Biochemist: The target is the DNA repair protein methylated-DNA--[protein]-cysteine S-methyltransferase: MNNLRNKVLKLTSGIPKGNITTYKILAEKLGTKAYRAVGTALKNNPTPIIIPCHRVVKSNGELGEFSSKVYKKEDLLREEGIEIKNNRIVDFKEKLYRF

The starting antibody Fv is: VH: QVQLVQSGAEVKKPGASVKVSCKASGYTFTVDVIEWVRQAPRQGLEWMGEIFSNSSSTRLNQKFKDRVTMTRDTSTSTVYMELSSLRSEDTAVYYCARQDILTNGEYWGQGTLVTVSS VL: DIVMTQTPLSLSVTPGQPASISCRSSQSELVGGFPNYLYWYLHKPGQPPQLLIYEISNRASGVPDRFSGSGSGTDFTLKISRVEAEDVGVYYCMQQGITTYTFGGGTKVEIK

Predicted structure:
């Protein structure tokens, strides 16, 4: 059983609407350098939106990947009041959530 | 050392609301979730919902979502569960529990008896 | 909705003898959710519930090694190798889902 996957998804469930975090912050909070495993857990999120993996972005403010056939990551973020320009979060530092 | 202390017993009439507090002490902040679980007389345990202590995000049992509100006060390390439109079936002992997402540690409050009677 | 069914509803056990409690989920959490994480709790009268087993088979801190959990899919078992007087109470399984936590109906354990 992959304890890391569950912890990533549980932490992600706690990110408030209107904020974002990063893959690096998630990994650091979990005490791991397994950045690929964190990214894979989010890619394989079985319930997008319910577990808000769209709120996890790259450390440079770029959106990163999002696996939904119905929704676009930027559209979900915009609905939450997060502005995006050139594939990057506007006011990144202000929107950043640290657990 | 970790301690969750809940507010005292309450007697309420049908239609009223109750707000139970759960104050935490004795632990260093990690990412944790406060769960609310109740037990009615001669019944089993029933999960009511949870609140993330760092963000105030909540997840609620669908059975209660229209009647329960969970909030927190970071200055006092206290979470609250408010149940409105009380019915006699809501008579129960209400427990809060801290679940540490990172360590699997789990700590429980002493329970709060809420009695709903006319 | 997930339903957790425990059997038996009650047990009367001679001290020192083994006990076994079964928990069956109406739905596997592996389908579209967290891995099947099944927890066992003991609720003694006058005390809050106590976590015994987390994540199917891991004993919580301070729990004696006479308690063991096992299972997979939809079927899970808590075993007590030698029941002692302090083990009296109601045992609950609980399944951790993505959005909900669901308790079983409970199994009362008594000493003969």
């Amino acid at each position: 059983m992959n304890n890391l996957r569950n912890k990533v998804l549980k932490l992600t469930s706690g990110i408030p609407k209107g904020n974002i975090t990063t893959y690096k912050i998630l990994a650091e909070k979990l005490g791991t350098k397994a950045y690929r495993a964190v990214g894979t857990a989010l890619k394989n999120n079985p319930t997008p939106i319910i577990i808000p993996c769209h709120r996890v972005v790259k450390s440079n403010g770029e959106l990163g990947e999002f696996s939904s056939k119905v929704y676009k990551k930027e559209d979900l973020l915009r609905e939450e009041g997060i502005e995006i320009k050139n594939n990057r979060i506007v006011d990144f530092k202000e929107k950043l959530y640290r657990f | 050392q970790v301690q969750l202390v809940q507010s005292g017993a309450e007697v309420k009439k049908p239609g009223a609301s109750v707000k139970v507090s759960c104050k935490a002490s004795g632990y260093t902040f990690t990412v944790d979730v406060i769960e609310w679980v109740r037990q009615a007389p001669r019944q089993g345990l029933e999960w009511m919902g949870e609140i993330f202590s760092n963000s105030s995000s909540t997840r609620l049992n669908q059975k209660f979502k229209d009647r329960v509100t969970m909030t927190r006060d970071t200055s006092t390390s206290t979470v609250y569960m408010e149940l409105s439109s009380l019915r006699s079936e809501d008579t129960a002992v209400y427990y809060c529990a801290r679940q540490d997402i990172l360590t699997n540690g789990e700590y429980w409050g002493q329970g709060t008896l809420v009695t709903v009677s006319s | 909705d997930i339903v957790m069914t425990q059997t038996p509803l009650s047990l009367s056990v001679t001290p020192g003898q083994p006990a076994s409690i079964s928990c069956r989920s109406s739905q596997s959490e592996l389908v579209g959710g967290f891995p099947n994480y099944l927890y066992w709790y003991l609720h003694k009268p006058g005390q809050p519930p106590q976590l015994l087993i987390y994540e199917i088979s891991n004993r919580a801190s301070g729990v004696p090694d006479r308690f063991s959990g096992s299972g997979s899919g939809t079927d899970f078992t808590l075993k007590i190798s030698r029941v002692e007087a302090e083990d009296v109470g109601v045992y609950y399984c609980m399944q951790q889902g993505i959005t909900t936590y669901t308790f079983g109906g409970g199994t009362k354990v008594e000493i003969k």

How does it sit?

Structural biologist: Every structure and outcome here is a prediction, with no measurements behind it. Numbering is sequential along each chain, and residues without a VH or VL label are the target's.

The Fv centres on a helix carrying K10, which forms a salt bridge with VH E50 and a hydrogen bond with VL Y101, though the like-charged VH R59 is close by. VH F52 lies against K10, S13 and G14, and VH I101 against K10 and L11. VL F34 and VL Y37 meet the same helix around N6.

Biochemist: So if I introduce VL P35→L, does binding go down?

Structural biologist: Yes, predicted binding drops. This CDR-L1 proline only grazes R5 and N6, yet with leucine the Fv has no reliable placement. The rigid ring may help shape the loop. The starting design remains our baseline.

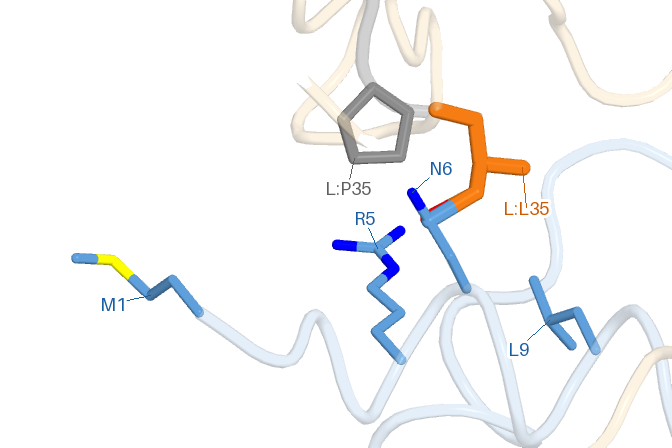
VL P35→L near M1, R5, N6 and L9, with the old side chain gray, the new one orange and target residues blue. Only one of the repeated predictions is pictured each time, with dashes for its possible hydrogen bonds; some don't hold up in repeat predictions, and the text doesn't count them.

Biochemist: Can a variant with VH E50→D, VH S55→R and VL F34→W out-bind the baseline?

Structural biologist: No, it is predicted to fall far short. In the baseline, VH E50 pairs with K10, VH S55 hydrogen-bonds to the G14 backbone beside P16 and Y97, and VL F34 rests on N6 and L9. A shorter acid and two bulkier side chains leave no convincing complex, and this round cannot apportion the blame.

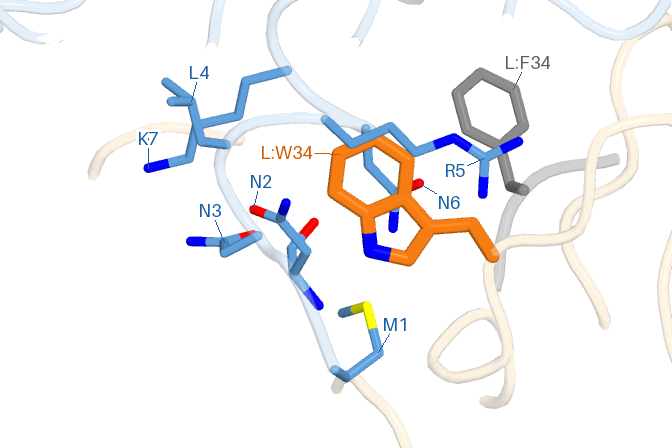
VL F34→W, overlaid on the earlier pose, with target residues M1 through K7.

Biochemist: Explain what VL V31→Y does to binding.

Structural biologist: It impairs predicted binding. This CDR-L1 valine has no consistent target contact, and the tyrosine variant's position is uncertain, so the contacts don't explain the loss.

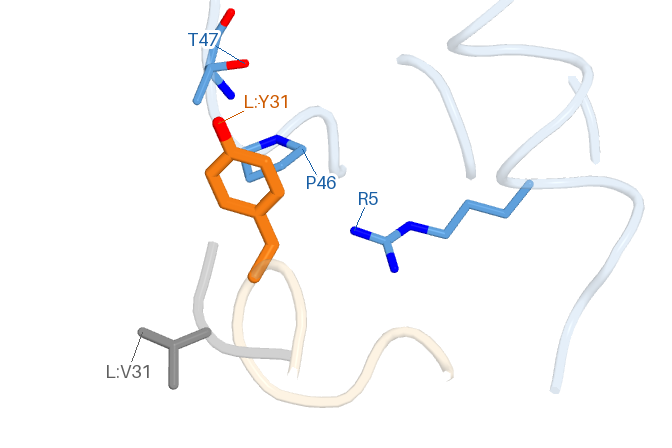
VL V31→Y, overlaid on the earlier pose, with R5, P46 and T47.

Biochemist: Would VH N104→D be a step backward?

Structural biologist: Yes, modelled binding worsens sharply. The CDR-H3 asparagine has no steady partner on the target, and the variant finds no dependable fit. An unpaired charge could be costly to bury, but that is conjecture.

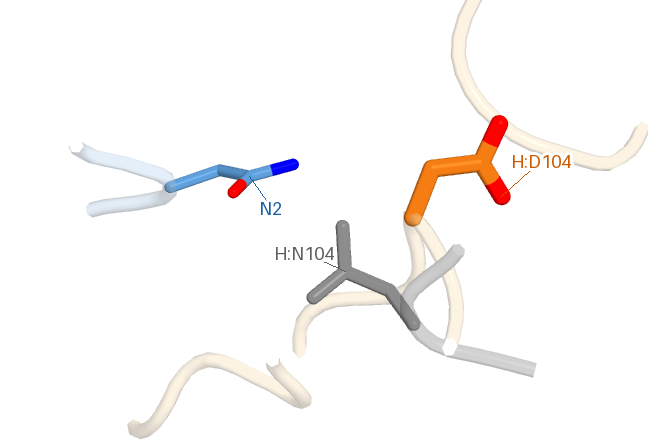
VH N104→D with the target's N2.

Biochemist: What happens if we go with VH F52→L, VH N54→S and VL P35→L?

Structural biologist: Predicted binding gets much weaker, with no clear pose. The swaps remove the ring covering K10, S13 and G14, shorten a side chain that brushes Y97 and F99, and repeat the proline change. That change alone costs less, suggesting that the VH swaps add damage.

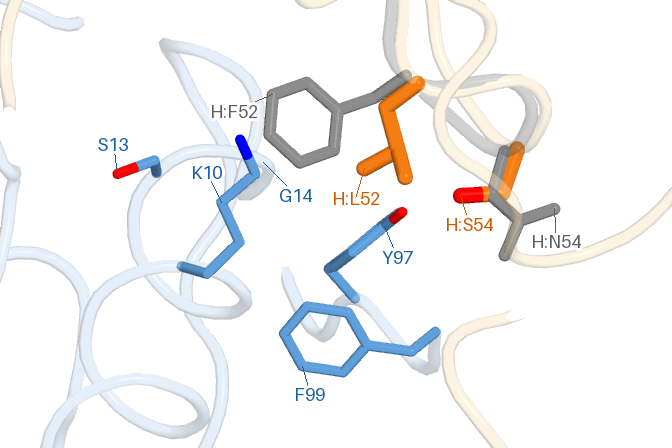
VH F52→L and VH N54→S, overlaid on the earlier pose, with K10, S13, G14, Y97 and F99.

Biochemist: If I introduce just VH F52→V, does binding go down?

Structural biologist: Yes, it drops steeply in the prediction, and the Fv cannot be placed reliably. G14 has no side chain, leaving a flat patch that suits this CDR-H2 ring. Valine is probably too small to span that patch and the hydrocarbon stem of K10.

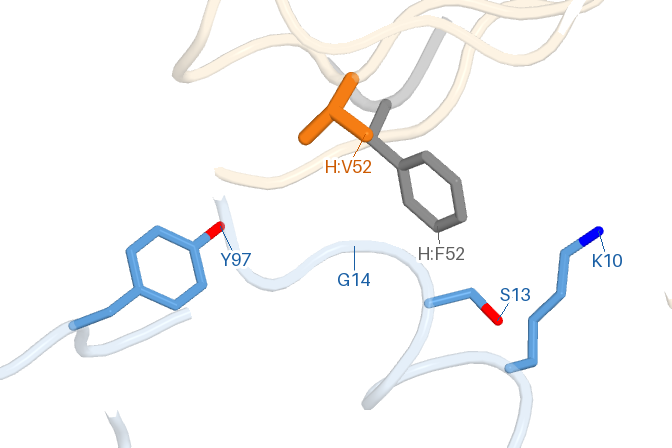
VH F52→V, overlaid on the earlier pose, with K10, S13, G14 and Y97.

Biochemist: Can VH E50→D alone out-bind the baseline?

Structural biologist: No, its computed binding falls far short, without a trustworthy pose. Aspartate keeps the charge but is one methylene shorter, so the salt bridge to K10 seems to need glutamate's reach. This swap could by itself account for the second round's loss.

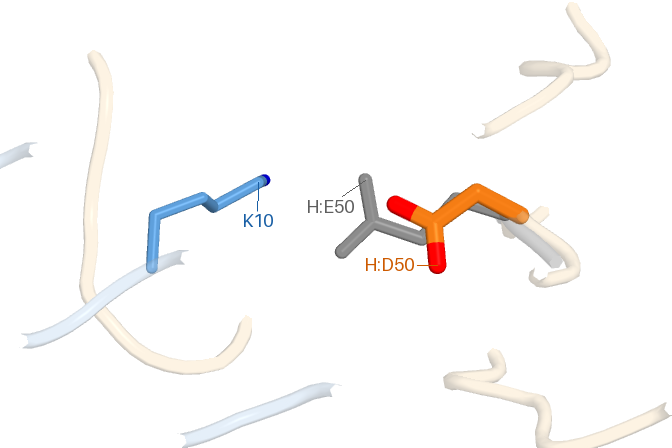
VH E50→D, overlaid on the earlier pose, with K10.

Biochemist: Explain what VH S57→V, VH G105→D and VL V31→Y do together.

Structural biologist: They enhance predicted binding, and all three enter the baseline. In CDR-H2, VH S57 only skims S13 through P16, whereas valine settles against G14 and P16, a plausible nonpolar match. VH D105, like the glycine, has no steady contact, and VL Y31 just reaches P46 and T47. Elsewhere, VL Y37 gains a hydrogen bond to N6 and VH V31 leaves F99.

The new valine is a tempting explanation, especially as the tyrosine hurts alone, but no variant isolates it.

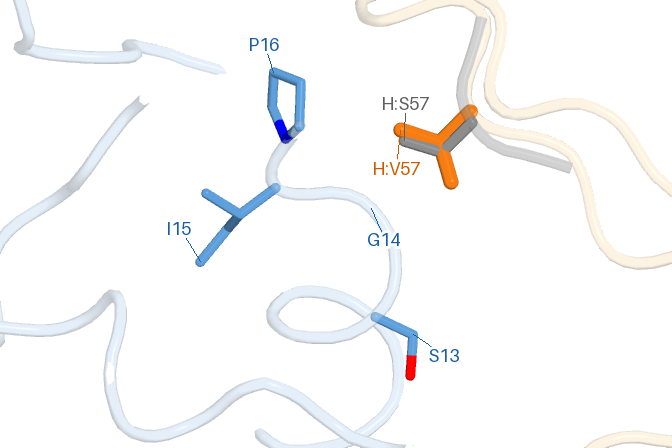
VH S57→V with S13, G14, I15 and P16.

Biochemist: Would VH I101→V be a step backward from there?

Structural biologist: Yes, predicted binding worsens greatly, and the placement becomes uncertain. This CDR-H3 isoleucine presses against K10 and L11. Valine is just one carbon smaller, which suggests that the fit needs to be snug.

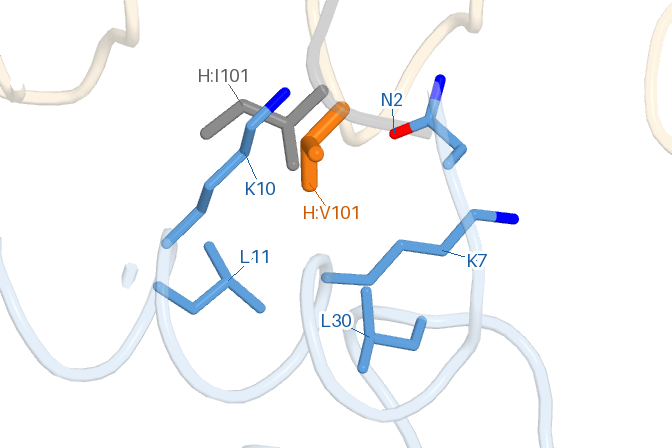
VH I101→V with N2, K7, K10, L11 and L30.

Biochemist: What happens to binding with VH N54→K?

Structural biologist: It is predicted to improve, so the lysine joins the baseline. Where asparagine only brushes Y97 and F99, lysine extends from CDR-H2 to lie along F99 and hydrogen-bond to the backbones of R98 and F99. F99 ends the target chain, so a long, positive side chain plausibly suits the oxygens there. VL Y37 also picks up contact with N3.

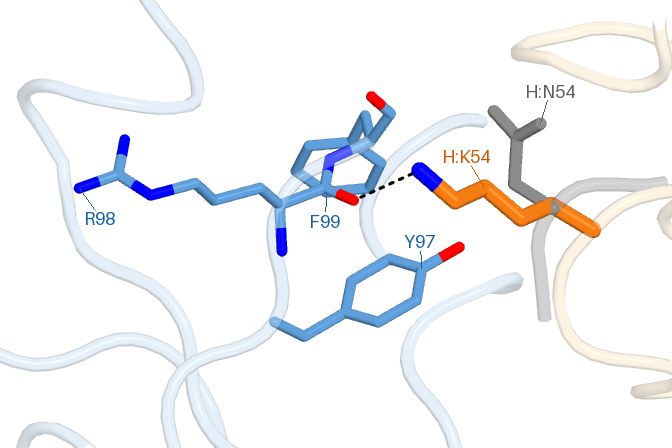
VH N54→K with Y97, R98 and F99.

Biochemist: So if I introduce VH K54→E, VL Y37→L and VL T99→L, does binding go down?

Structural biologist: Yes, modelled binding drops. VH E54 rests on Y97 and loses the lysine's backbone hydrogen bonds, which a carboxylate cannot donate. VL L37 touches N6 where tyrosine touches N3, VL L99 firms up a faint contact with I50, and VL F34 gains P46. The lost bonds may outweigh the added packing, though the swaps aren't separated.

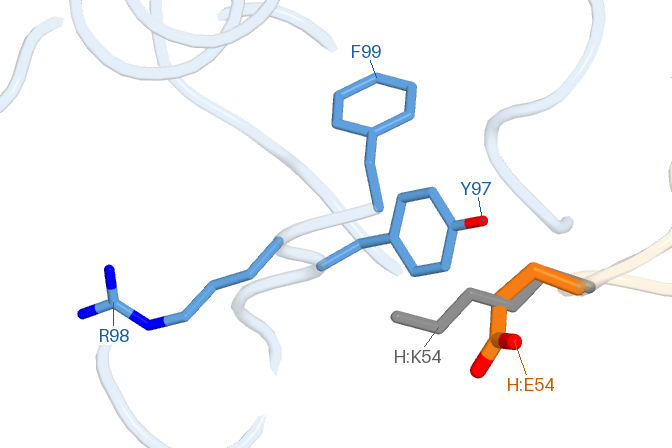
VH K54→E with Y97, R98 and F99.

Biochemist: Can the combination of VH V57→Y, VL Y31→F and VL Y37→A out-bind the baseline?

Structural biologist: No, it falls short in the prediction, and the Fv sits differently. VH position 57 moves from G14 and P16 to P46. VL position 31, which leans on P46 in the baseline, moves to R5, T40 and A41. Alanine at VL position 37 loses N3 and finds no replacement. With the whole arrangement altered, I can't single out one swap.

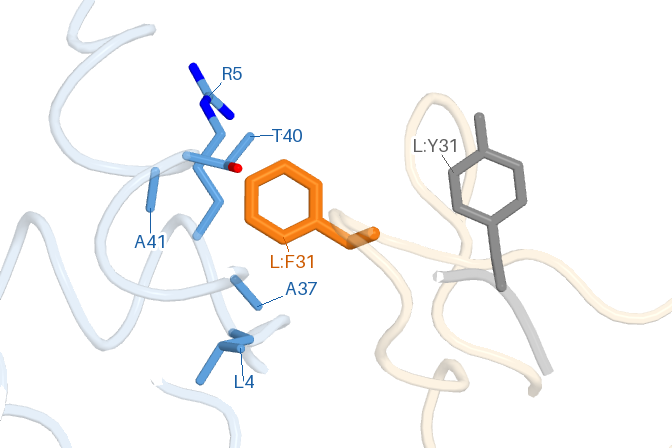
VL Y31→F, with the old binder overlaid on the new pose, near L4, R5, A37, T40 and A41.

Biochemist: Explain what VL I98→M does to binding.

Structural biologist: It severely impairs predicted binding. The CDR-L3 isoleucine nestles against P46 and I51, while methionine holds no steady contact. The Fv shifts, breaking a salt bridge from VH E35 to K10 and parting VL Y31 from P46 and VL F34 from R5. A branched side chain may brace this nonpolar patch better than a flexible one.

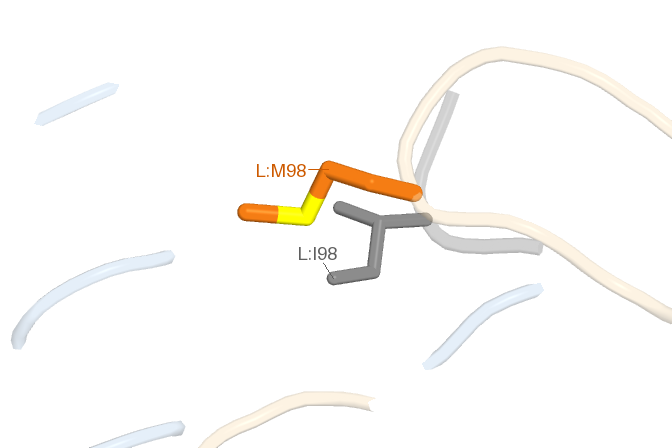
VL I98→M, with the old binder overlaid on the new pose and no target residue near enough to draw.

Biochemist: Would VH N104→D be a step backward on the current baseline?

Structural biologist: No, it is a predicted step forward, and we keep it. In this baseline the asparagine already grazes K7, and aspartate turns that into a salt bridge, although VL Y31 and VL I98 lose contact with P46. The same swap is very costly in the starting design, where the position has no steady partner. Presumably the intervening swaps bring the loop close enough for the charges to pair.

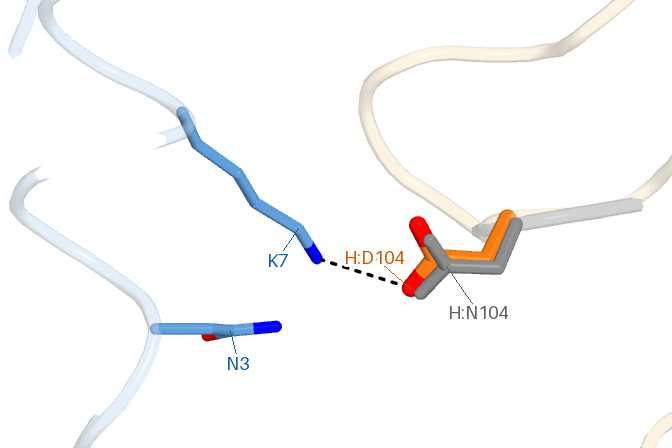
VH N104→D with N3 and K7.

Biochemist: What happens if we now go with VH I101→V?

Structural biologist: Computed binding gets weaker, though less drastically than before. Valine still meets K10 and L11, and VH L102 gains contact with L30, so the contacts alone don't explain it. Both rounds fit the idea that isoleucine fills the space better.

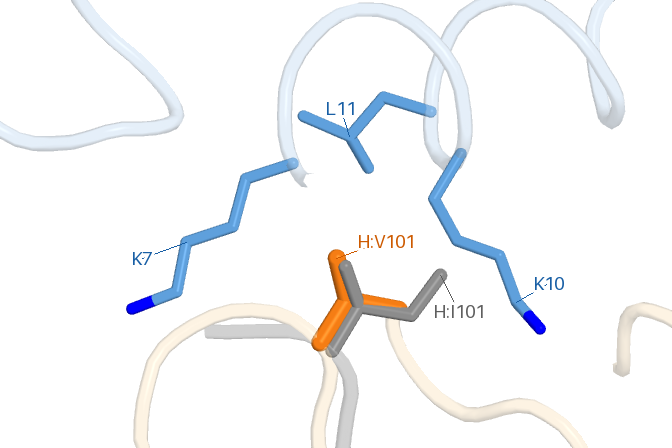
VH I101→V with K7, K10 and L11.

Biochemist: If I introduce the reversal VH K54→N, does binding go down?

Structural biologist: Yes, it is expected to drop sharply. The lysine's hold on R98 and F99 is gone, and no reliable pose remains. Earlier baselines manage with asparagine, so the current one, with VH D104, may depend more heavily on this anchor.

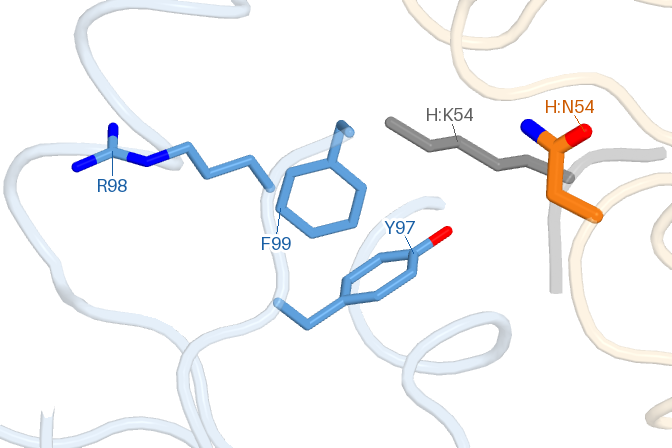
VH K54→N, overlaid on the earlier pose, with Y97, R98 and F99.

Biochemist: Can a variant with VH F52→R, VH I101→V and VL Y37→F out-bind the baseline?

Structural biologist: No, predicted binding falls far short, with no settled placement. Arginine replaces the ring over K10, S13 and G14 with a charge that K10 may repel. Valine trims the side chain against K10 and L11, which already hurts alone, and phenylalanine removes the hydroxyl from the ring beside N3 and N6. Their individual shares are unknown, and the baseline stands.

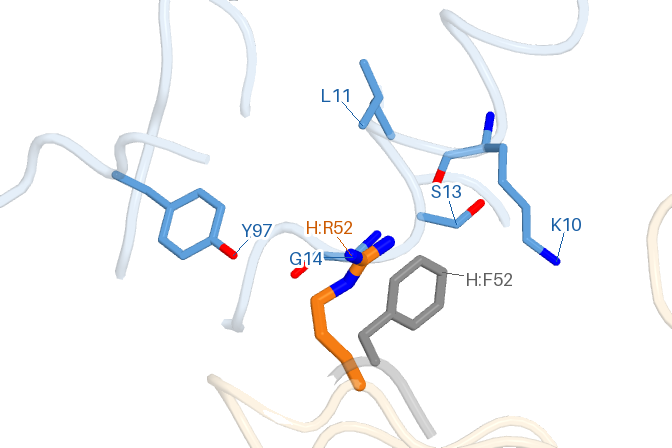
VH F52→R, overlaid on the earlier pose, with K10, L11, S13, G14 and Y97.

Biochemist: Which design comes out best overall?

Structural biologist: The one carrying VH N54→K, VH S57→V, VH N104→D, VH G105→D and VL V31→Y. It is predicted to bind far better than the start, and its interface is modelled with confidence. Its sequence is: VH: QVQLVQSGAEVKKPGASVKVSCKASGYTFTVDVIEWVRQAPRQGLEWMGEIFSKSSVTRLNQKFKDRVTMTRDTSTSTVYMELSSLRSEDTAVYYCARQDILTDDEYWGQGTLVTVSS VL: DIVMTQTPLSLSVTPGQPASISCRSSQSELYGGFPNYLYWYLHKPGQPPQLLIYEISNRASGVPDRFSGSGSGTDFTLKISRVEAEDVGVYYCMQQGITTYTFGGGTKVEIK

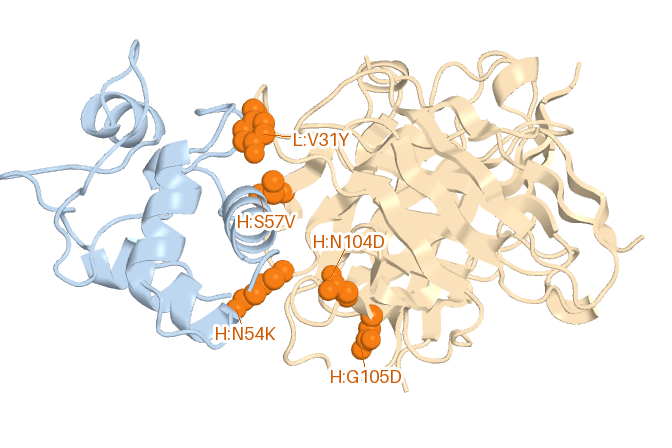
The whole final complex, with the target pale blue, the binder pale orange and side chains that differ from the start as orange spheres.

Biochemist: So what does this target want from a binder?

Structural biologist: The predictions favor surrounding K10. Its charged tip pairs with VH E35 and VH E50 and hydrogen-bonds to VL Y101, while an aromatic ring at VH position 52 and isoleucine at VH position 101 pack against it and the neighboring helix surface.

Around that core, they favor lysine at VH position 54 for the backbones of R98 and F99, and isoleucine at VL position 98 by the loop containing P46 and T47. Aspartate at VH position 104 helps, but apparently only once K7 is within reach. Valine at VH position 57 fits G14 and P16, though it shares its credit with VH D105 and VL Y31. VL P35 is worth keeping, perhaps for loop shape.

They argue against shortening the side chains around K10, even conservatively, giving up the lysine at VH position 54, or putting flexible methionine at VL position 98. They also caution against judging a swap in just one background, since the same charge can hurt without a partner and help when it has one.